A nanobody against demethylrebeccamycin-D-glucose O-methyltransferase

A leucine on one helix of the target lay against a cluster of aromatic and aliphatic side chains from the starting nanobody. Beside it stood an isoleucine, and around the pair was a surface rich in lysine and glutamate. The target was demethylrebeccamycin-D-glucose O-methyltransferase from Eubacteriales, possibly represented by a single domain. All structures and binding outcomes described here were computed, and none was tested experimentally.

Target sequence: MKYRKLVENAKKPNGFWGKMMIKAMNKGHSSLTSWGLEHMNIERTATVLDIGCGGGKTVDRLCSIVANGKVYGIDYSELSVKSSEKLNSKNILCNKAKILQASVSDMPFDDNTFDNITAVETYYFWPDKENDVKEVFRVLKKGGTVMLLFEMLRTDDDPFKWEKVENMLNIKSVTPQEIRAVLESAGFQNINTYTKEGTTWLCATAQKPKDDEN

Starting nanobody: QVKLEESGGGLVQAGGSLRLSCAASERIDKIYFMAWFRQAPGAEREFVAVIFWRTGVTYYADSVKGRFTISRDNAKVTVYLQMNNLKREDTAVYFCAVKLNDYWGDNEDNTIYWGQGTQVTVSS

The predicted pose of the binder on its target:
Amino acid sequence: MKYRKLVENAKKPNGFWGKMMIKAMNKGHSSLTSWGLEHMNIERTATVLDIGCGGGKTVDRLCSIVANGKVYGIDYSELSVKSSEKLNSKNILCNKAKILQASVSDMPFDDNTFDNITAVETYYFWPDKENDVKEVFRVLKKGGTVMLLFEMLRTDDDPFKWEKVENMLNIKSVTPQEIRAVLESAGFQNINTYTKEGTTWLCATAQKPKDDEN
Amino acid sequence: QVKLEESGGGLVQAGGSLRLSCAASERIDKIYFMAWFRQAPGAEREFVAVIFWRTGVTYYADSVKGRFTISRDNAKVTVYLQMNNLKREDTAVYFCAVKLNDYWGDNEDNTIYWGQGTQVTVSS
């Protein structure tokens, strides 16, 4: 039966079935993304980056928000870049979007480039989370904001809730305390975490300080 | 400065085929996409087809889907437009376009570079 085979292959995260599971998780994120964006103040003129842009749905939505700005999407996966380029072809032709294949660990952008950065359900897959959050800090403008958005909130009273998914995808779910600590260590300020009753969602926002490097 | 050299236009009967070519002087690692646009007499320039250079992803205007195919040759840094089952409304000057994948930040180049155009005329 295909369901049992899918579960078995998800214990090998680089297998065909593990990749299918990742795609299924990414497709179901429309209402999660809407909720996350409620916590961001994105100006119509903003330059915005979506890290782990997947099939490009968040990029497309952000293009509608920043009508007088520009949206960049990056993903490590060539398949994701292709899918996002296909979905966003009109946005790219109109110079409202650009999609690049890149790692969050070494992004092809100058310091202080983006007003806002979003990462929807991608933090789990970052190779070196402390280093990678510092890379996010680097490319964010002073005073700019980042949102990290999660469907798999882990709490102390249910620490094994995601164990099956974690094992299938070889990832670790997050707590509000863990993500706050990583953001603080990278130099972010005004760190907020949000949860939504009746869901397992976590949204973390943070700001790069405006000031005074010398 | 990007140099684009277009060829392949001409006169063709309705239902016929033509193949346009456009060679770019730029290095292939600097090309984000190449595209074809067209401008009919008395009309604004309109999009026809695009190929994203690194990935090979293509996208077409609705009016040409299924009849036109965009493709590339990396070694020659050349984009092609195969136009089949041509109709009278396909009559236009066809322009090659390129957008570079330039460095971001202070040096970002949002310019689309245009070829000189090649005439395609479809007769009854």

Residues were numbered sequentially along each chain, without an antibody numbering scheme. The central pair, the target's Ile92 and Leu93, was met by the binder's CDR1, CDR2 and framework Phe47. CDR2 continued along the helix, while CDR3 reached the neighbouring strands and loops. Each step was made on, and compared with, the best design so far, called the template.

1. In CDR3, Tyr103 was changed to Arg and Ile112 to Tyr; neither original residue had a steady contact with the target. For this variant, binding probably improved, and it became the template. Arg103 remained unengaged, whereas Tyr112 formed a hydrogen bond to the backbone of the target's Leu93. The longer, hydroxyl-bearing side chain offered the likelier explanation, although the substitutions were not tested separately.

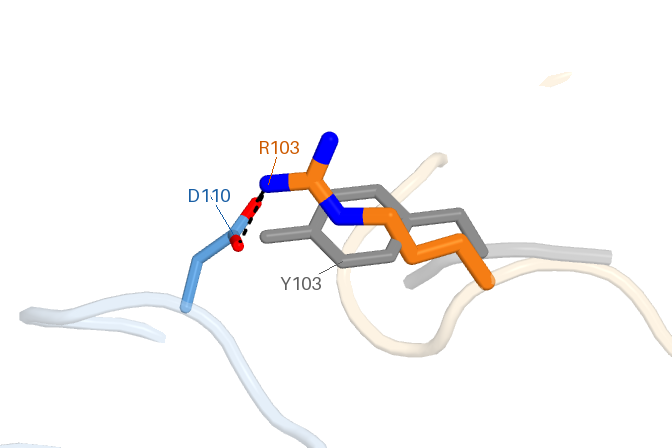
Tyr103 to Arg near the target's Asp110, with the old side chain in gray, the new in orange and target residues in blue. The close-ups each come from a single predicted structure, whose polar contacts are dashed; the text follows the consensus of the predictions, so the two can differ.

2. Val57 to Ala in CDR2 was paired with Trp104 to Arg in CDR3. The valine had rested on the target's Lys82, Glu85 and Lys86, and the tryptophan on its Tyr72, Pro108 and Phe109. The binder was now predicted to bind more readily, and both substitutions were carried forward. Ala57 retained only Lys82, and Arg104 grazed the target's Pro108 and Asp110. The binder's Thr55 gained the target's Val81, while its Arg54 lost a hydrogen bond to the target's Gln101. Arginine may have suited the nearby aspartate, but the reduced packing left the gain largely unexplained.

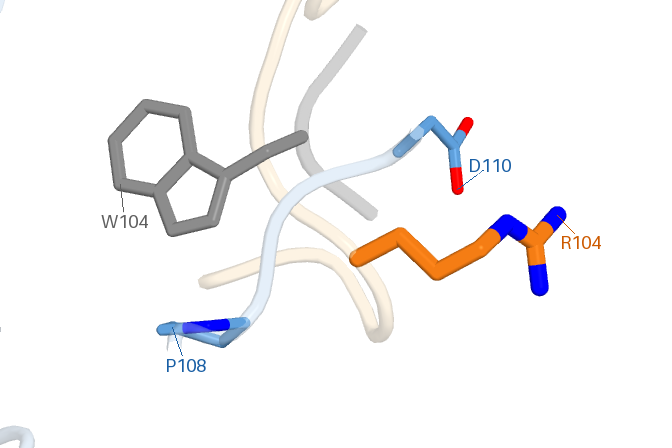
Trp104 to Arg beside the target's Pro108 and Asp110, with the old binder superimposed on the new pose.

3. In CDR2, Thr55 was changed to Val and Tyr59 to His. The threonine had packed against the target's Val81 and Lys82 and hydrogen-bonded to its Glu85; the tyrosine had covered its Ser89 and Lys90. Predicted binding was greatly impaired, and the template stood. Val55 added packing on the target's Glu78 but had no hydroxyl to offer Glu85, and the smaller His59 reached only Ser89. Either loss could have been responsible.

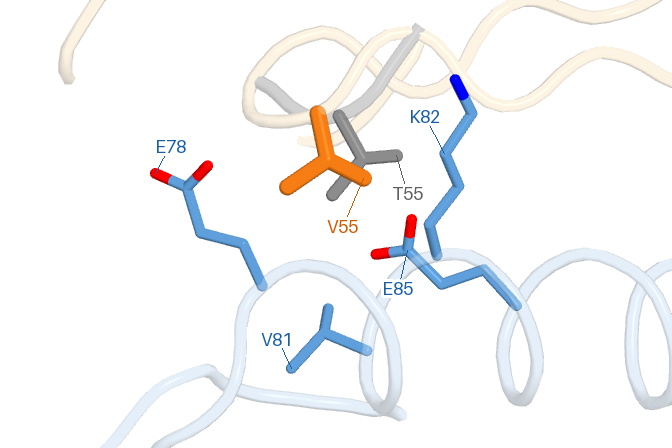
Thr55 to Val among the target's Glu78, Val81, Lys82 and Glu85.

4. Tyr32 to Phe in CDR1 accompanied Asp106 to Glu in CDR3. The tyrosine had packed on the target's Ile92 and Lys98 and hydrogen-bonded to the backbone of its Ile99, while the aspartate only brushed the target's Tyr72 and Thr113. The predicted outcome for engagement was a large loss, and the pair was discarded. The variant could not be placed reliably on the target. Since phenylalanine preserves the ring, suspicion fell on the missing hydroxyl, though Glu106 was not excluded.

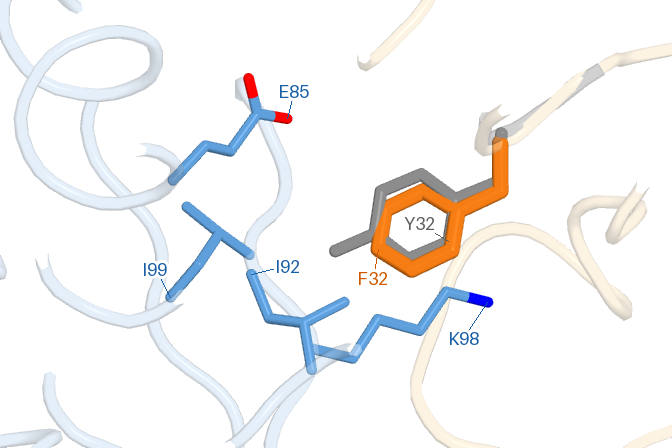
Tyr32 to Phe, superimposed on the earlier pose, with the target's Glu85, Ile92, Lys98 and Ile99.

5. Thr58 in CDR2, which lightly touched the target's Lys86, was changed to Ser, and Asn101 in CDR3, hydrogen-bonded to the target's Lys98, to Thr. Binding probably persisted about unchanged, so the template was retained. Ser58 kept the light contact, while Thr101 merely skimmed the target's Lys98 and Leu100. The asparagine's bond thus seemed dispensable, although the return of the binder's Arg54 bond to the target's Gln101 may have offset its loss.

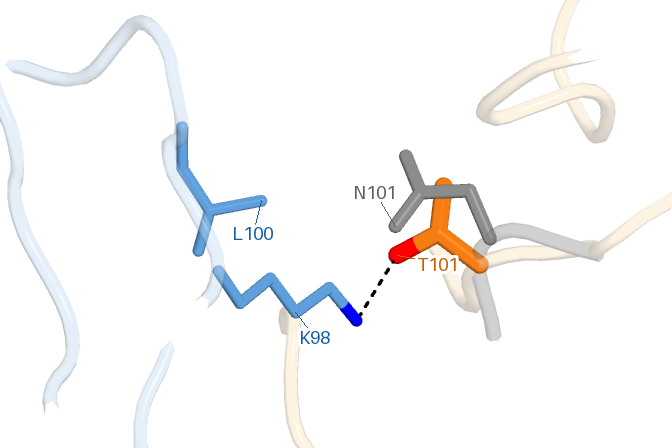
Asn101 to Thr beside the target's Lys98 and Leu100.

6. In CDR3, Gly105 was changed to Ala and Asn110 to Asp. The glycine had lain at the edge of the target's Tyr72 and Phe109; the asparagine had packed on its Asn95 and bonded to it through the backbone. The binder was expected to bind much as before, and neither substitution was kept. The alanine's methyl group settled against the target's Tyr72, Phe109 and Phe114, but Asp110 of the binder held no steady contact, and its Lys99 approached the like-charged Lys70 of the target. Gains and losses may have cancelled.

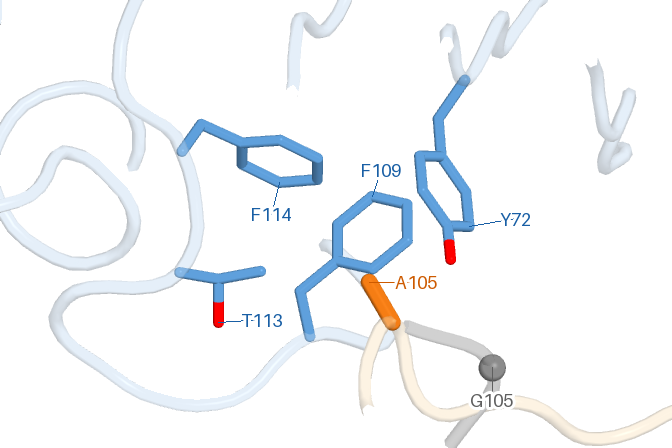
Gly105 to Ala with the target's Tyr72, Phe109, Thr113 and Phe114, the old binder superimposed on the new pose.

7. Tyr32 to Thr was combined with Tyr112 to Phe. Both tyrosines had hydrogen-bonded to the target's backbone, at Ile99 and Leu93 respectively, and Tyr112 had also packed on the target's Tyr3. Modelled binding was severely impaired, leaving the template in place. No dependable complex emerged. Threonine was presumably too short to replace the tyrosine's reach, and phenylalanine lacked the hydroxyl, so both backbone anchors may have gone together.

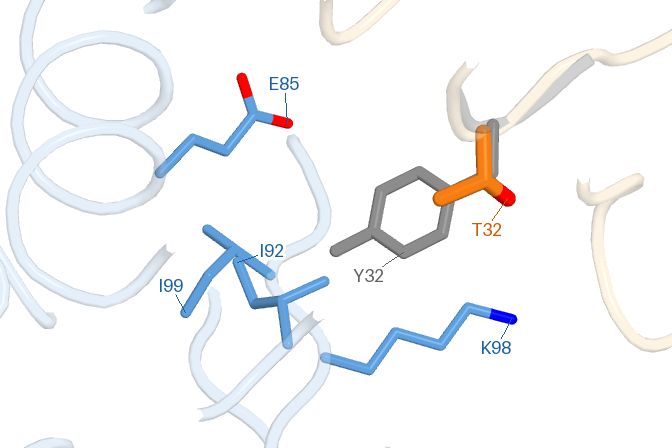
Tyr32 to Thr, overlaid on the earlier pose, with the target's Glu85, Ile92, Lys98 and Ile99.

8. Tyr32, seated between the target's Ile92 and Lys98, was again changed to Phe, now alongside Val50 to Ser in CDR2, where the valine had packed on the target's Leu93. The computed outcome was a large loss of engagement, and the variant was set aside. Its position on the target was uncertain. The resemblance to step 4 pointed further to the tyrosine's hydroxyl, but a small polar serine would also be a poor neighbour for leucine.

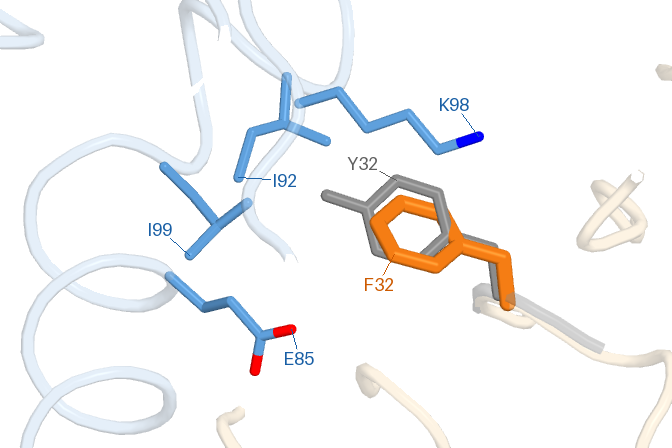
Tyr32 to Phe, placed on the earlier pose, among the target's Glu85, Ile92, Lys98 and Ile99.

9. Phe33 in CDR1 and Lys99 in CDR3 were each changed to Leu. The phenylalanine had covered the target's Ile92 and Leu93, and the lysine had hydrogen-bonded to its Asn95. Binding probably deteriorated sharply, and the template was unchanged. Leu33 only grazed Ile92, and Leu99 only grazed Ile92 and Asn95. Thinner hydrophobic cover and the lost polar contact apparently outweighed new hydrogen bonds elsewhere, including one from the backbone of the binder's Leu100 to the target's Lys98.

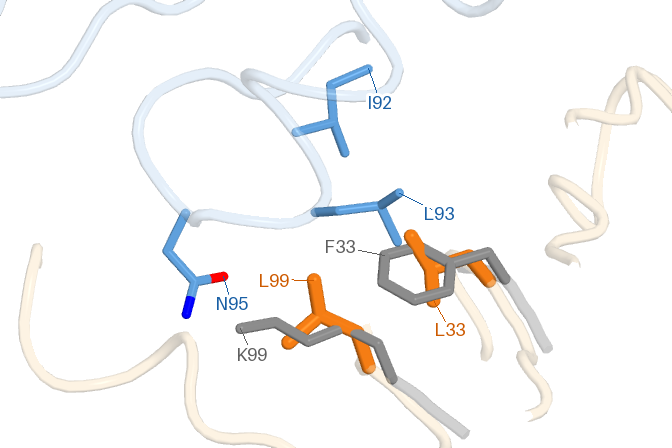
Phe33 to Leu and Lys99 to Leu around the target's Ile92, Leu93 and Asn95.

10. Phe33 to Val, at the contact with the target's Ile92 and Leu93, was paired with Ala57 to Thr, where the alanine had met the target's Lys82. The binder was predicted to bind far less readily, and the pair was dropped. Thr57 hydrogen-bonded to the target's Glu85 and packed on Glu85 and Lys86, but Val33 made no steady contact. The binder's Phe52, Asn110 and Tyr112 also lost contacts with the target's Ser89, Asn95 and Leu93, respectively. As in step 9, a smaller residue at position 33 seemed unable to fill the centre, though the bulkier Thr57 might also have shifted the fit.

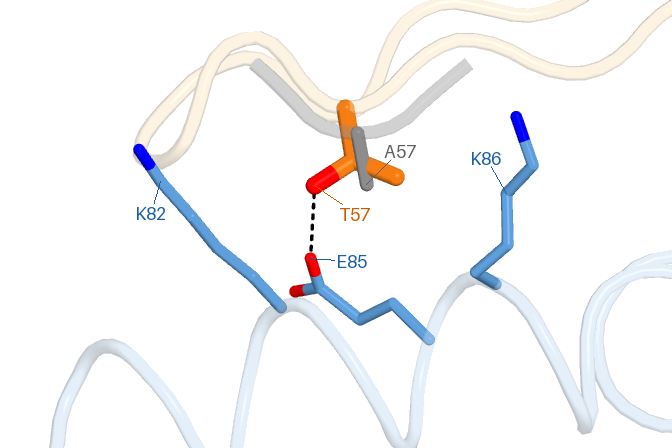
Ala57 to Thr beside the target's Lys82, Glu85 and Lys86.

11. Tyr32, with its bond to the backbone of the target's Ile99, was changed to Val, and Asn107 in CDR3, which had no steady contact, to Thr. Predicted binding was heavily impaired, and the template remained. No trustworthy arrangement of the two proteins was found. Valine offered neither ring nor hydroxyl. Every replacement of Tyr32 had ended this way whatever its partner, which strongly implicated the tyrosine without isolating it.

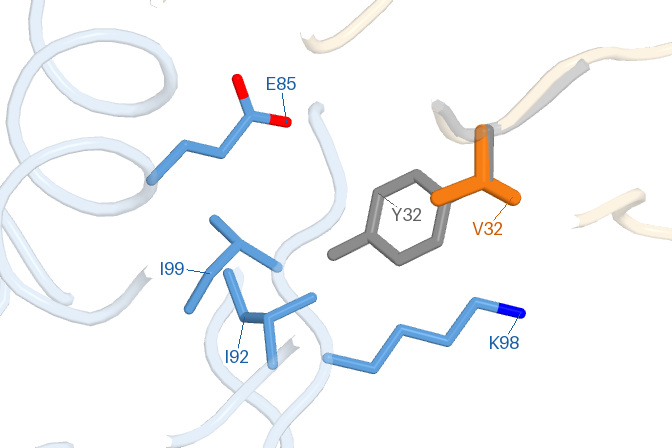
Tyr32 to Val, superimposed on the earlier pose, with the target's Glu85, Ile92, Lys98 and Ile99.

12. Lys99 to Tyr was combined with Tyr112 to Leu. The lysine had bonded to the target's Asn95, and the tyrosine had engaged the target's Tyr3 and Leu93 backbone. The expected outcome was a large loss of engagement, so neither was adopted. Tyr99 preserved the bond to Asn95, whereas Leu112 fell out of steady contact, and the binder's Arg104 came near the like-charged Arg138 of the target. Loss of the Tyr112 anchor was a plausible cause, as was removal of the charge at position 99.

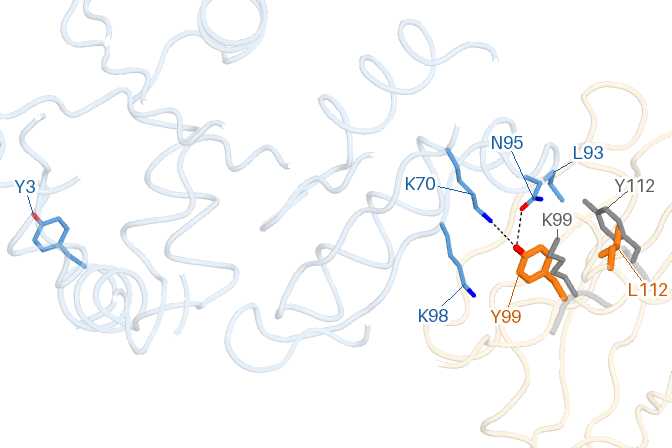
Lys99 to Tyr and Tyr112 to Leu with the target's Tyr3, Lys70, Leu93, Asn95 and Lys98.

13. Thr55, hydrogen-bonded to the target's Glu85, was again changed to Val, together with Arg104 to Phe, where the arginine had brushed the target's Pro108 and Asp110. Binding probably deteriorated, and the template was kept. Val55 packed as in step 3, again without the bond, while Phe104 lay against the target's Phe109, Asp110 and Thr113. The recurring loss suggested that the threonine's hydroxyl mattered, and added aromatic packing at position 104 did not make up for it.

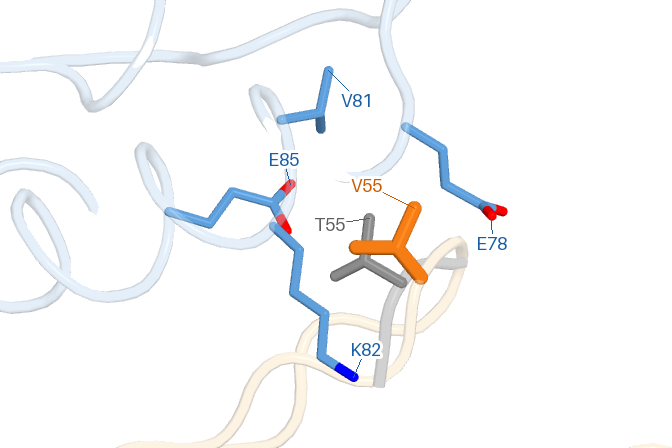
Thr55 to Val alongside the target's Glu78, Val81, Lys82 and Glu85.

14. In CDR2, Phe52 was changed to Glu and Thr58 to Ile. The ring had lain across the target's Glu85, Ser89 and Ile92, while the threonine had only skimmed its Lys86. The binder was expected to bind much less readily, and the variant was abandoned. The model gave no settled binding position. A carboxylate in place of the ring would probably be repelled by Glu85 and poorly accommodated against Ile92, though Ile58 may have contributed.

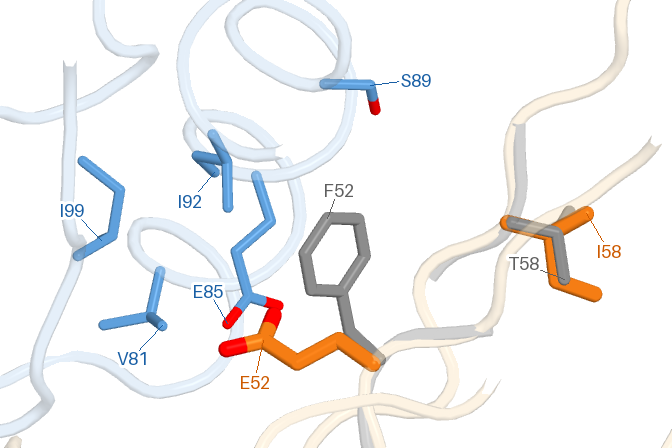
Phe52 to Glu and Thr58 to Ile, overlaid on the earlier pose, with the target's Val81, Glu85, Ser89, Ile92 and Ile99.

15. In CDR3, Lys99 to Leu accompanied Glu108 to Arg. The lysine had bonded to the target's Asn95, and the glutamate had formed a salt bridge with its Lys98. Computed binding was impaired, and the template stood. Neither new residue held a steady contact. Leucine could not supply the hydrogen bond, and arginine presumably turned an attraction to the target's lysine into a repulsion.

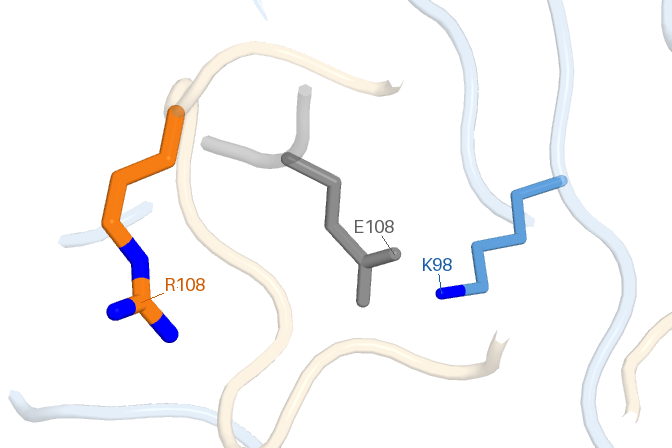
Glu108 to Arg near the target's Lys98.

16. Arg54 in CDR2 was changed to Ser, and Lys99 to Arg. Arg54 had only grazed the target's Glu78 and Gln101, while the lysine had bonded to its Asn95. The predicted outcome for engagement was an improvement, and the variant became the template. Ser54 stayed in faint contact with Glu78, whereas Arg99 packed on Asn95 and hydrogen-bonded to the backbone of the target's Ile92. Its longer, multiple-donor side chain plausibly suited exposed carbonyls near the end of the helix, although Ser54 may have shared the credit.

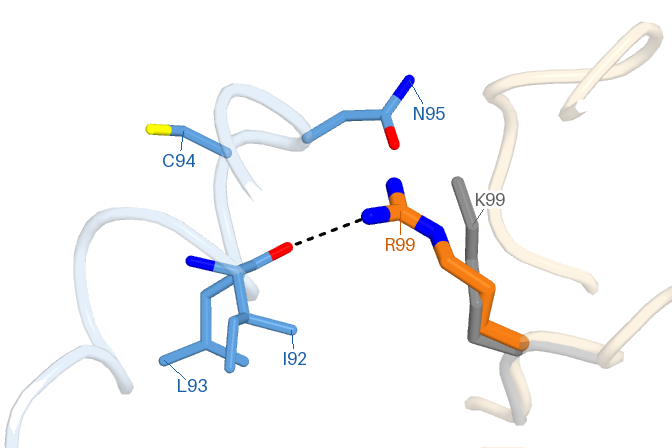
Lys99 to Arg with the target's Ile92, Leu93, Cys94 and Asn95.

17. Gly56 to Ala in CDR2 was paired with Asp102 to His in CDR3; the original residues had lightly touched the target's Lys82 and Lys98, respectively. Binding probably persisted about unchanged, and the template was retained. Both contacts stayed marginal, suggesting tolerant positions. Additional interactions, among them a bond from the binder's Arg99 to the target's Leu93 backbone and a salt bridge from its Glu108 to the target's Lys70, brought no evident benefit.

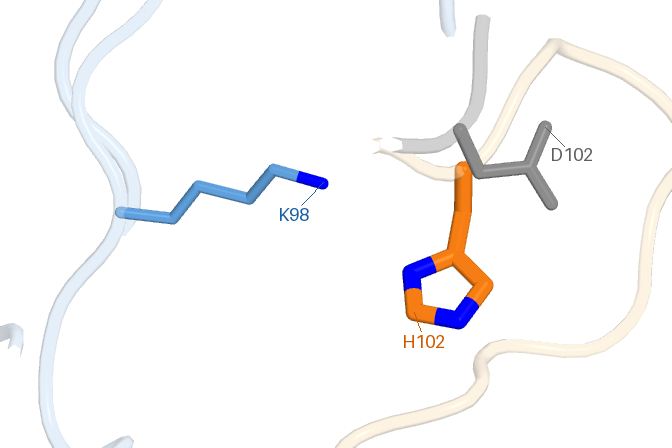
Asp102 to His beside the target's Lys98.

The best design was that of step 16, carrying Arg54 to Ser, Val57 to Ala, Lys99 to Arg, Tyr103 to Arg, Trp104 to Arg and Ile112 to Tyr. It was predicted to bind far better than the starting nanobody, with a confidently modelled interface.

Final nanobody: QVKLEESGGGLVQAGGSLRLSCAASERIDKIYFMAWFRQAPGAEREFVAVIFWSTGATYYADSVKGRFTISRDNAKVTVYLQMNNLKREDTAVYFCAVRLNDRRGDNEDNTYYWGQGTQVTVSS

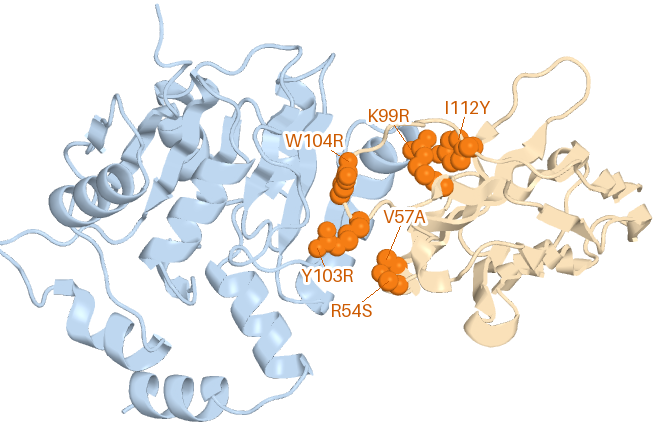
The final complex, with the target in pale blue, the binder in pale orange and side chains differing from the start as orange spheres.

Although the substitutions were always paired, the predictions favored a consistent arrangement. The target's Ile92 and Leu93 called for hydrophobic cover, supplied by the binder's Phe33, Phe47, Val50, Phe52 and Tyr59. Around this centre, the favored designs directed long hydrogen-bond donors at the target's backbone: Tyr32 to Ile99, Arg99 to Ile92 and Tyr112 to Leu93. They also retained a small hydroxyl-bearing residue at binder position 55 for the target's Glu85 and an acid at 108 near its lysines, while positions 56, 58, 101 and 102 appeared tolerant. The predictions argued against replacing Tyr32 or Tyr112, shrinking Phe33, placing an acid at 52, making 55 or 99 purely hydrophobic, or reversing the charge at 108, and they showed no clear reward for extra packing at the rim.